Student: What is the starting design, and how does it sit on the WSC domain of the polycystin-1-related protein from Acropora millepora?

Target: VPWLVGCYRYDFDSSIEVSYHLDHAEPFSCVRLCASNESFRYAAVKNGRSCLCLARVEEKNRLNSSFCDVSCSEEMVNFTCGGKNVASVYSTA

Starting antibody Fv: VH: QITLKESGPTLVKPTQTLTLTCTVSGFSVYRYHVHWIRQPPGKALEWLGVILANGIAEYNAAFMSRLTITKDNSKNQVVLTMNNMDPVDTATYYCARLPTAIYSFSYWGQGTLVTVSS VL: DIQMTQSPSSLSASVGDRVTITCKASQDVEYFFAWYQQKPGKAPKLLIYDATNRATGVPDRFSGSGYGTDFTFTISSLQPEDIATYFCQQNRGDPFTFGQGTKLEIK

This is the structural model for those sequences.
């Protein structure tokens, strides 16, 4: 089960992130993709199907977790896949 | 039509545990987050915490040692449990769906006054 | 916690008056800021979200402005039904915090 770290405003400060397009909006695939590289400790899901692999998150960008209120795909409706201008960040560990 | 309704005891003795139930209609607690907020008489509202759609609860640090929020998705209910009540915990307790950047309104229960006294 | 301080704590005005209430946050909350109306015995009703946007169904005599730490709520022409306590709220930080309220009365 993916471990939700929190809800973060999307931050493009770092050019080292890797992104993937998901076939279905769900966090398990994003975590698996990002975990293939041990330097990526976080998997961020935004806009339903965008998966970003991150080495770190900036605490200044954290909002209350309830801001991430866009449901993932039908099979995962109780998981969150971001929100307006925010990403749901999951741990790869 | 979205409604939330708080139910439970209105009088609690000091040191006792308060249990309140929020019964939700018009949206699923499986898909949406539900918050608890309280208001002591004549004072500011206090945010207590939230139970997320995924079942994880997050709490105001000031209350987290004695506060538990759970839910029953099949009954569409959210439950607040607060241990070791004190007269200062006398307040009207609300469950609510609070605004985020995505939607422009909030839904609150009518509130239930809980009095803590001997 | 981010403290929210409202001014004034109470206010008396005549129907038709312009009413202004201010709120100061102890830390930068950007636009993560709301105003609520609460009538006696009732739950709060959202009026303004994201500092400046009126919630659905809220009359246009209600407005909000500000960014960062200093916020203003205005009723452009006070109506008798506007008697209430008004609260500010920030949702930038954890926990969400609320102002102590401004009780508005009609002369």
């Amino acid at each position: 089960v993916p471990w939700l770290v929190g809800c973060y405003r999307y931050d493009f400060d770092s050019s080292i992130e890797v992104s993937y397009h998901l076939d279905h909006a769900e966090p398990f695939s994003c975590v698996r993709l990002c975990a293939s590289n041990e330097s990526f400790r976080y998997a961020a899901v935004k806009n339903g199907r965008s998966c970003l692999c991150l080495a770190r998150v900036e605490e200044k960008n954290r909002l209350n977790s309830s801001f991430c209120d866009v449901s993932c795909s039908e099979e995962m409706v109780n998981f969150t896949c971001g929100g307006k201008n925010v990403a749901s960040v999951y741990s790869t560990a | 039509q979205i409604t939330l309704k708080e139910s439970g005891p209105t009088l609690v003795k000091p040191t006792q545990t308060l249990t309140l139930t929020c019964t939700v209609s018009g949206f699923s607690v499986y898909r949406y987050h539900v918050h608890w907020i309280r208001q002591p008489p004549g004072k500011a509202l206090e945010w207590l915490g939230v139970i997320l759609a995924n079942g994880i609860a997050e709490y105001n640090a000031a209350f987290m040692s004695r506060l538990t929020i759970t839910k029953d998705n099949s009954k569409n209910q959210v439950v607040l449990t607060m241990n070791n009540m004190d007269p200062v915990d006398t307040a009207t307790y609300y469950c609510a769906r609070l605004p985020t950047a995505i939607y422009s309104f909030s839904y609150w229960g009518q509130g239930t006054l809980v009095t803590v006294s001997s | 916690d981010i403290q929210m301080t409202q001014s004034p704590s109470s206010l008396s005005a005549s129907v038709g008056d312009r009413v202004t209430i201010t709120c100061k946050a102890s830390q930068d909350v950007e636009y993560f800021f709301a105003w609520y109306q609460q009538k006696p015995g009732k739950a709060p009703k959202l009026l303004i979200y994201d500092a400046t946007n009126r919630a659905t169904g809220v009359p246009d005599r209600f407005s909000g402005s500000g960014y960062g730490t200093d916020f203003t709520f205005t009723i452009s022409s006070l109506q008798p039904e506007d008697i209430a306590t008004y609260f500010c709220q920030q949702n930038r930080g954890d926990p969400f915090t609320f102002g102590q309220g401004t009780k508005l009365e009609i002369k």

Tutor: All structures and outcomes here are computed from models of the interface, not measured. Binder residues carry HC or LC for heavy or light chain, numbered sequentially along each; unlabelled residues are the target's.

HC Tyr30 and HC Arg31 lie against Val77, while HC His33 and HC Leu52 meet Ser66 in a short helix. LC Phe32 and LC Phe96 touch the neighbouring Phe67, and LC Glu30 forms a salt bridge with Arg9.

Student: The first round combines HC Y103H with LC R92E/F96L. HC Tyr103 grazes Asp69, and LC Phe96 touches Asn64 and Phe67. LC Arg92 touches Leu63 and hydrogen-bonds to the Lys60 and Arg62 backbones, near the similarly charged Arg9. What happens?

Tutor: Predicted binding is reduced. HC His103 hydrogen-bonds to Asp69 and LC Glu92 pairs with Arg9, but those backbone bonds disappear and LC Leu96 misses Phe67. The losses may outweigh the gains, though no single mutation can be blamed.

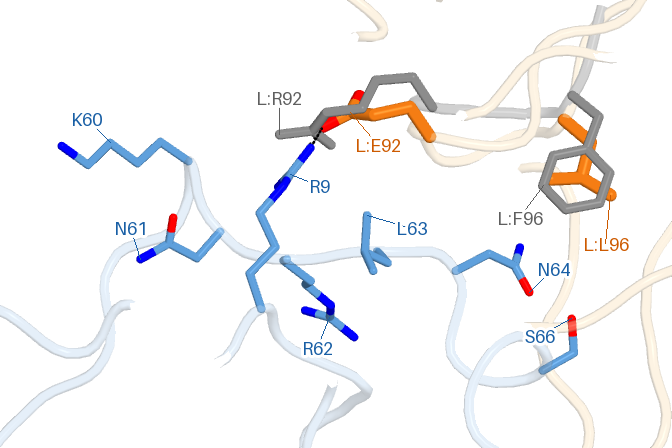
LC R92E/F96L near Arg9, Leu63 and Asn64, with old side chains gray, new ones orange and target residues blue. Each close-up shows one of several predicted models, with close polar atoms joined by dashes; the text goes by what most predictions agree on, which may be fewer bonds.

Student: What about HC A101G with LC N91L/R92F? HC Ala101 touches Lys84, LC Asn91 touches Phe67, and LC Arg92 sits as before.

Tutor: This ranks slightly higher and becomes the current lead. The HC Gly101 backbone hydrogen-bonds to Asp69, LC Leu91 meets Phe67, and LC Phe92 meets Leu63. Covering hydrophobic residues and removing a positive charge beside Arg9 plausibly help, but the contributions cannot be separated.

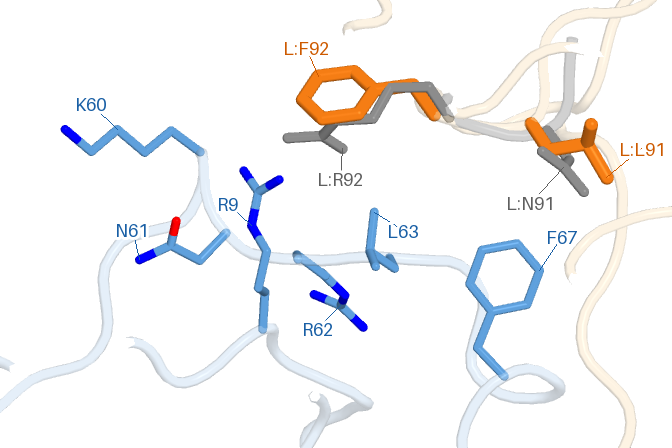
LC N91L/R92F with Arg9, Leu63 and Phe67.

Student: And LC E30W, replacing the glutamate paired with Arg9?

Tutor: Predicted affinity decreases sharply. Tryptophan rests against Arg9 but cannot form the salt bridge, suggesting that charge matters more than bulk here.

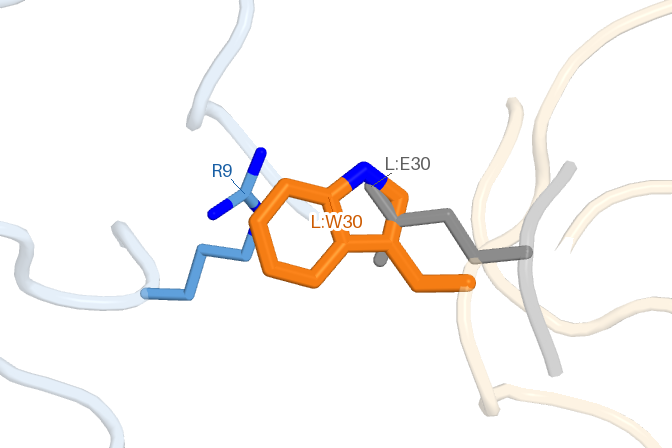
LC E30W beside Arg9.

Student: How does HC R31N/H35T/L52M fare? HC Arg31 touches Val77, HC His35 hydrogen-bonds to Ser66, and HC Leu52 covers Ser65 and Ser66.

Tutor: It ranks far lower. Its modelled placement is too uncertain for contacts to explain the result or single out a mutation.

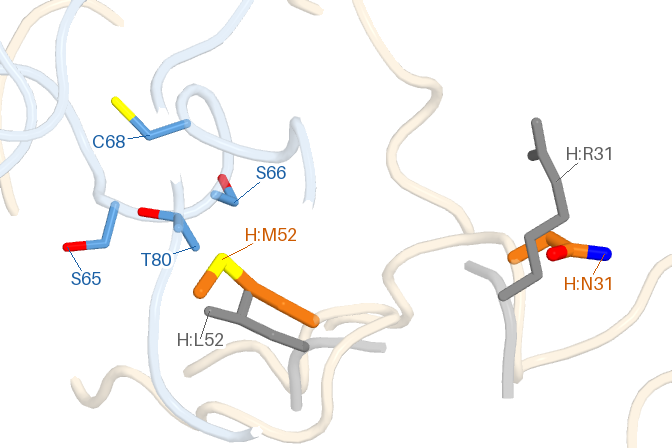
HC R31N/L52M near Ser65, Ser66, Cys68 and Thr80, with the old binder overlaid on the new pose.

Student: HC Tyr30 lies against Val77 and Asn78, hydrogen-bonding to the latter. What does HC Y30A do?

Tutor: It is predicted to diminish binding. Alanine keeps only Val77, and HC Ala53 and HC Asn54 also lose Asn78. The ring probably helps hold this target loop against the heavy chain.

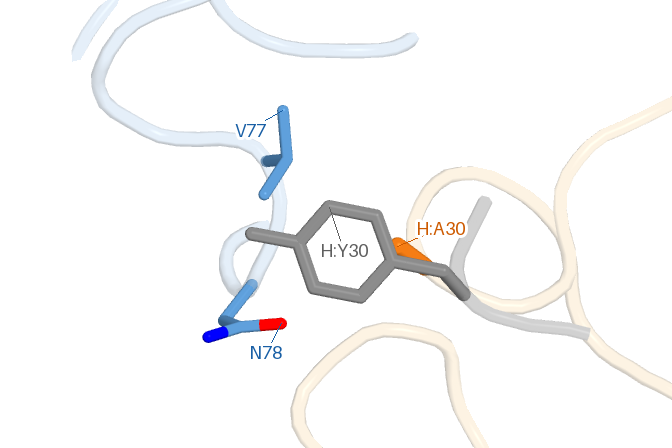
HC Y30A with Val77 and Asn78.

Student: What about HC V50H, in CDR-H2, where valine only brushes Asn64 and Ser66?

Tutor: Predicted binding is essentially unchanged, so valine stays. Histidine hydrogen-bonds to Asn64 while HC Arg31 loses Val77. The new bond may merely repay the cost of taking polar groups out of water.

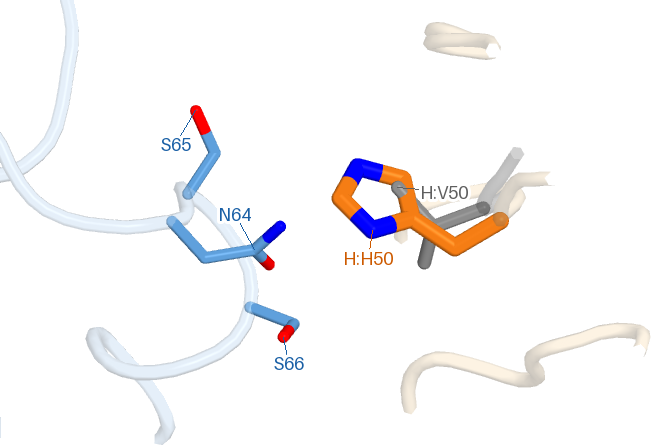
HC V50H near Asn64, Ser65 and Ser66.

Student: LC Asp50 forms a salt bridge with Lys84. What follows from LC D50N?

Tutor: It ranks about level, and the current lead stands. Asparagine makes no lasting contact, while HC Thr100 replaces HC Gly101 in bonding to Asp69. Either this bridge contributes little or the rearrangement compensates.

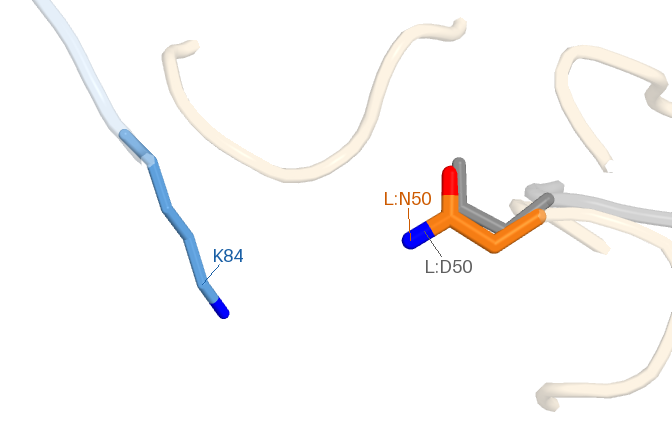
LC D50N beside Lys84.

Student: And HC V50Q, back at the valine skimming Asn64 and Ser66?

Tutor: Predicted affinity holds about steady, and the mutation is not kept. Glutamine hydrogen-bonds to Asn64 as histidine does, again suggesting little net benefit from that bond.

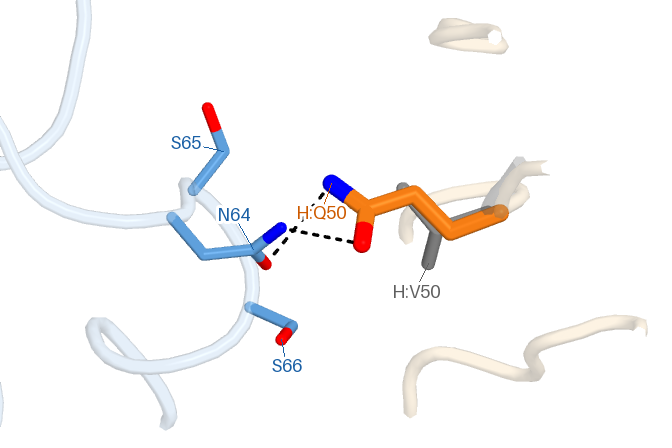
HC V50Q near Asn64, Ser65 and Ser66.

Student: In the same loop, HC Ala53 touches Asn78. How does HC A53M do?

Tutor: Predicted binding is improved, making this the current lead. Methionine keeps Asn78 and also reaches Asp69, Ser71 and Thr80. Its long, flexible side chain probably fills space that alanine leaves open; even polar residues offer surface for close packing.

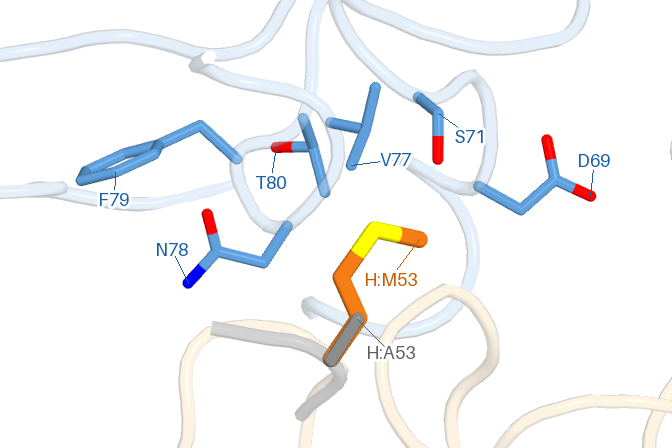
HC A53M among Asp69, Ser71, Asn78 and Thr80.

Student: What about HC A57K, where alanine has no consistent contact with the target?

Tutor: This is expected to be a weaker binder. Lysine finds no partner either. Contacts shift elsewhere, with HC Arg31 reaching Ser71 and Glu74, but they do not clearly explain the decline.

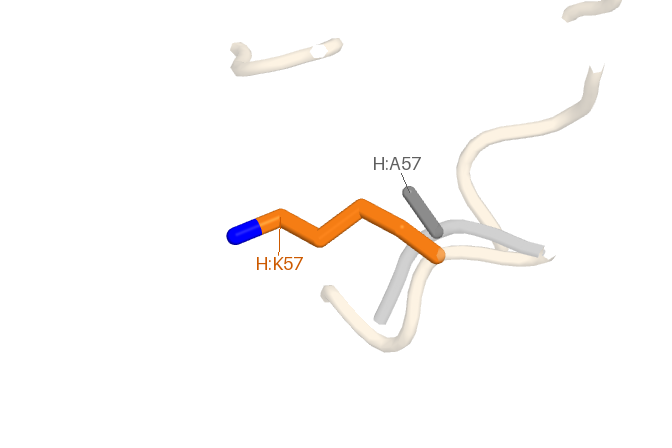
HC A57K, with no target residue close enough to draw.

Student: HC H35Y changes the histidine bonded to Ser66. What is the result?

Tutor: Predicted binding is greatly reduced. Tyrosine still hydrogen-bonds to Ser66 and presses against it, but HC Tyr30 and HC Met53 lose their packing with Asn78, and HC Arg31 leaves Val77. The larger ring may push the heavy chain out of position.

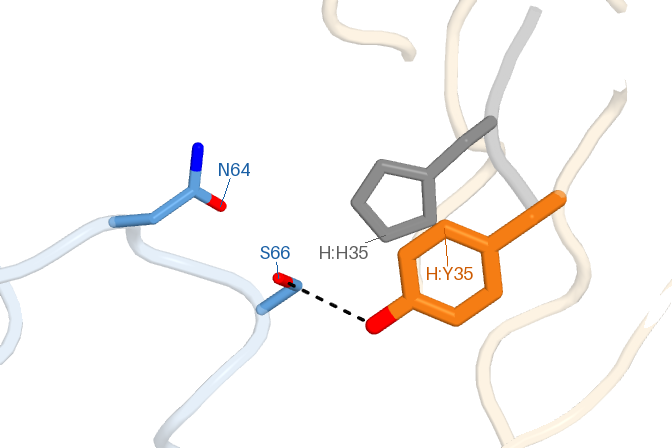
HC H35Y with Asn64 and Ser66.

Student: And LC F96N, at the CDR-L3 ring touching Asn64 and Phe67?

Tutor: It ranks lower. Asparagine holds neither contact, and HC His35 loses its bond to Ser66. Leucine here also misses Phe67 in the first round, so the ring's size and shape seem to matter.

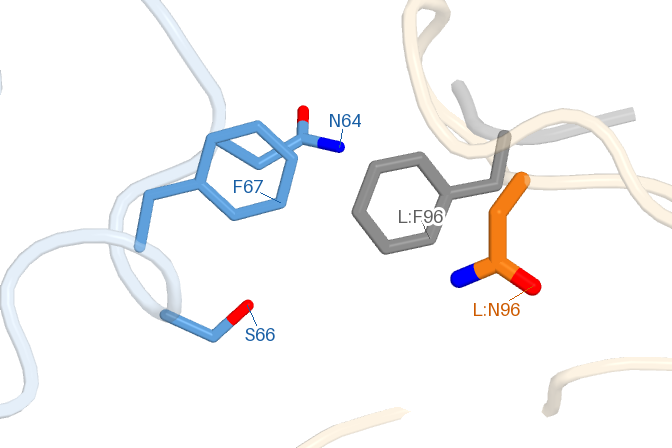
LC F96N near Asn64, Ser66 and Phe67.

Student: LC Phe32 rests against Leu63 and Phe67. What does LC F32Y do?

Tutor: It is predicted to boost binding slightly and joins the current lead. Tyrosine touches the same residues, preserving the aromatic packing. The contacts offer no clear reason for the small gain.

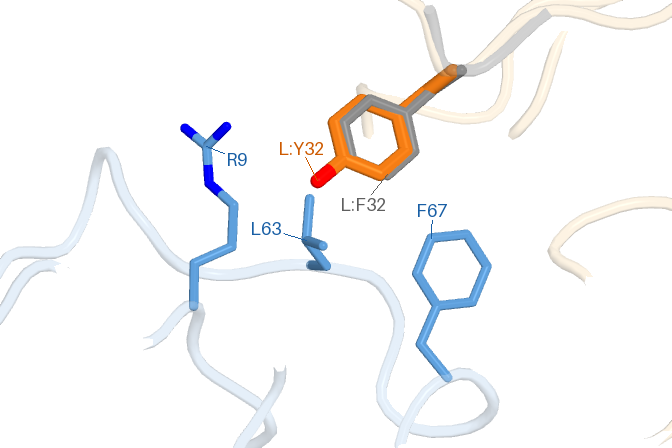
LC F32Y with Arg9, Leu63 and Phe67.

Student: Next door, LC Tyr31 just grazes Asn85. How about LC Y31S?

Tutor: Predicted binding is about the same, so tyrosine remains. Serine has no stable partner, and both HC Tyr103 and LC Asp50 lose interactions with Lys84, again hinting that the salt bridge there is dispensable.

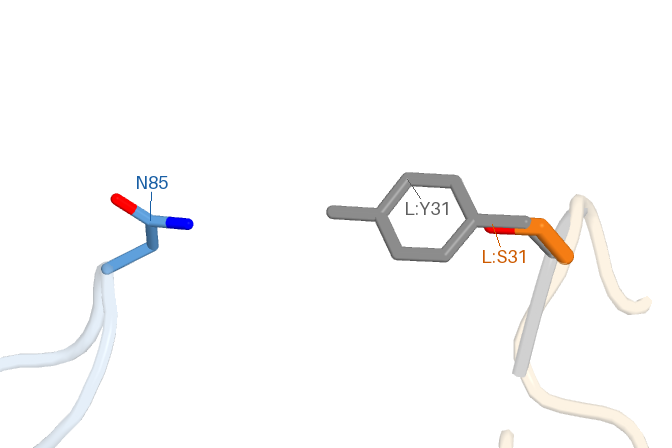
LC Y31S beside Asn85.

Student: What happens with HC L98Y, in CDR-H3, where leucine lies against Ser66 and Phe67?

Tutor: Predicted affinity decreases. Tyrosine hydrogen-bonds to both residues and touches Asp69, yet HC His35 loses Ser66, HC Arg31 loses Val77, and HC Tyr30 no longer nestles against Asn78. As with HC H35Y, extra bulk beside the helix may disturb the wider fit.

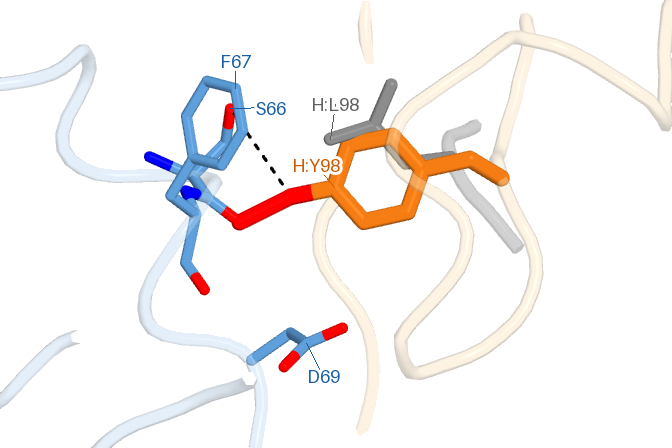
HC L98Y with Ser66, Phe67 and Asp69.

Student: Which design ranks highest overall?

Tutor: The one carrying HC A53M/A101G and LC F32Y/N91L/R92F. It is expected to be a far stronger binder than the start, and its interface is modelled with confidence.

Sequence: VH: QITLKESGPTLVKPTQTLTLTCTVSGFSVYRYHVHWIRQPPGKALEWLGVILMNGIAEYNAAFMSRLTITKDNSKNQVVLTMNNMDPVDTATYYCARLPTGIYSFSYWGQGTLVTVSS VL: DIQMTQSPSSLSASVGDRVTITCKASQDVEYYFAWYQQKPGKAPKLLIYDATNRATGVPDRFSGSGYGTDFTFTISSLQPEDIATYFCQQLFGDPFTFGQGTKLEIK

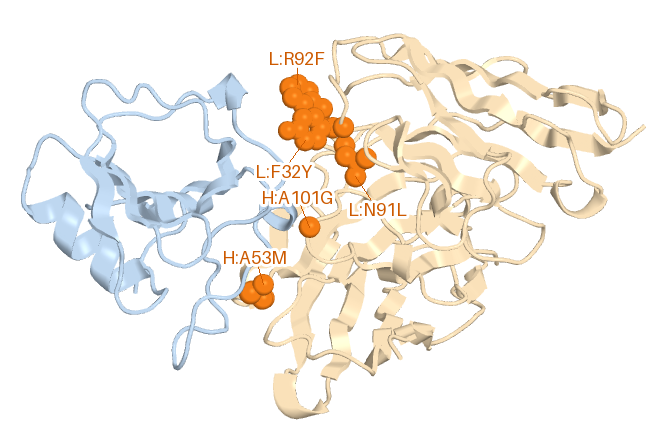
The whole final complex, with the target pale blue, the binder pale orange and side chains that differ from the start as orange spheres.

Student: So what does this target want from a binder?

Tutor: The predictions favor hydrophobic cover over Leu63 and Phe67, from aromatic rings at LC 32, 92 and 96 and leucine at LC 91, although LC Leu91 and LC Phe92 are supported only as part of a combination. They favor a negative charge at LC 30 facing Arg9. Around the Val77 to Thr80 loop, they prefer tyrosine at HC 30 and a long, flexible methionine at HC 53. Beside Ser66, the moderately sized HC His35 and HC Leu98 fit well.

They disfavor tyrosine at HC 35 or 98, lysine at HC 57, and giving up the rings at HC 30 and LC 96 or the charge at LC 30. HC 50, LC 31 and LC 50 tolerate the substitutions tried, without gain. An added hydrogen bond alone is a poor guide to predicted affinity: the favored designs extend their packing while keeping hold of both the helix and the Asn78 loop.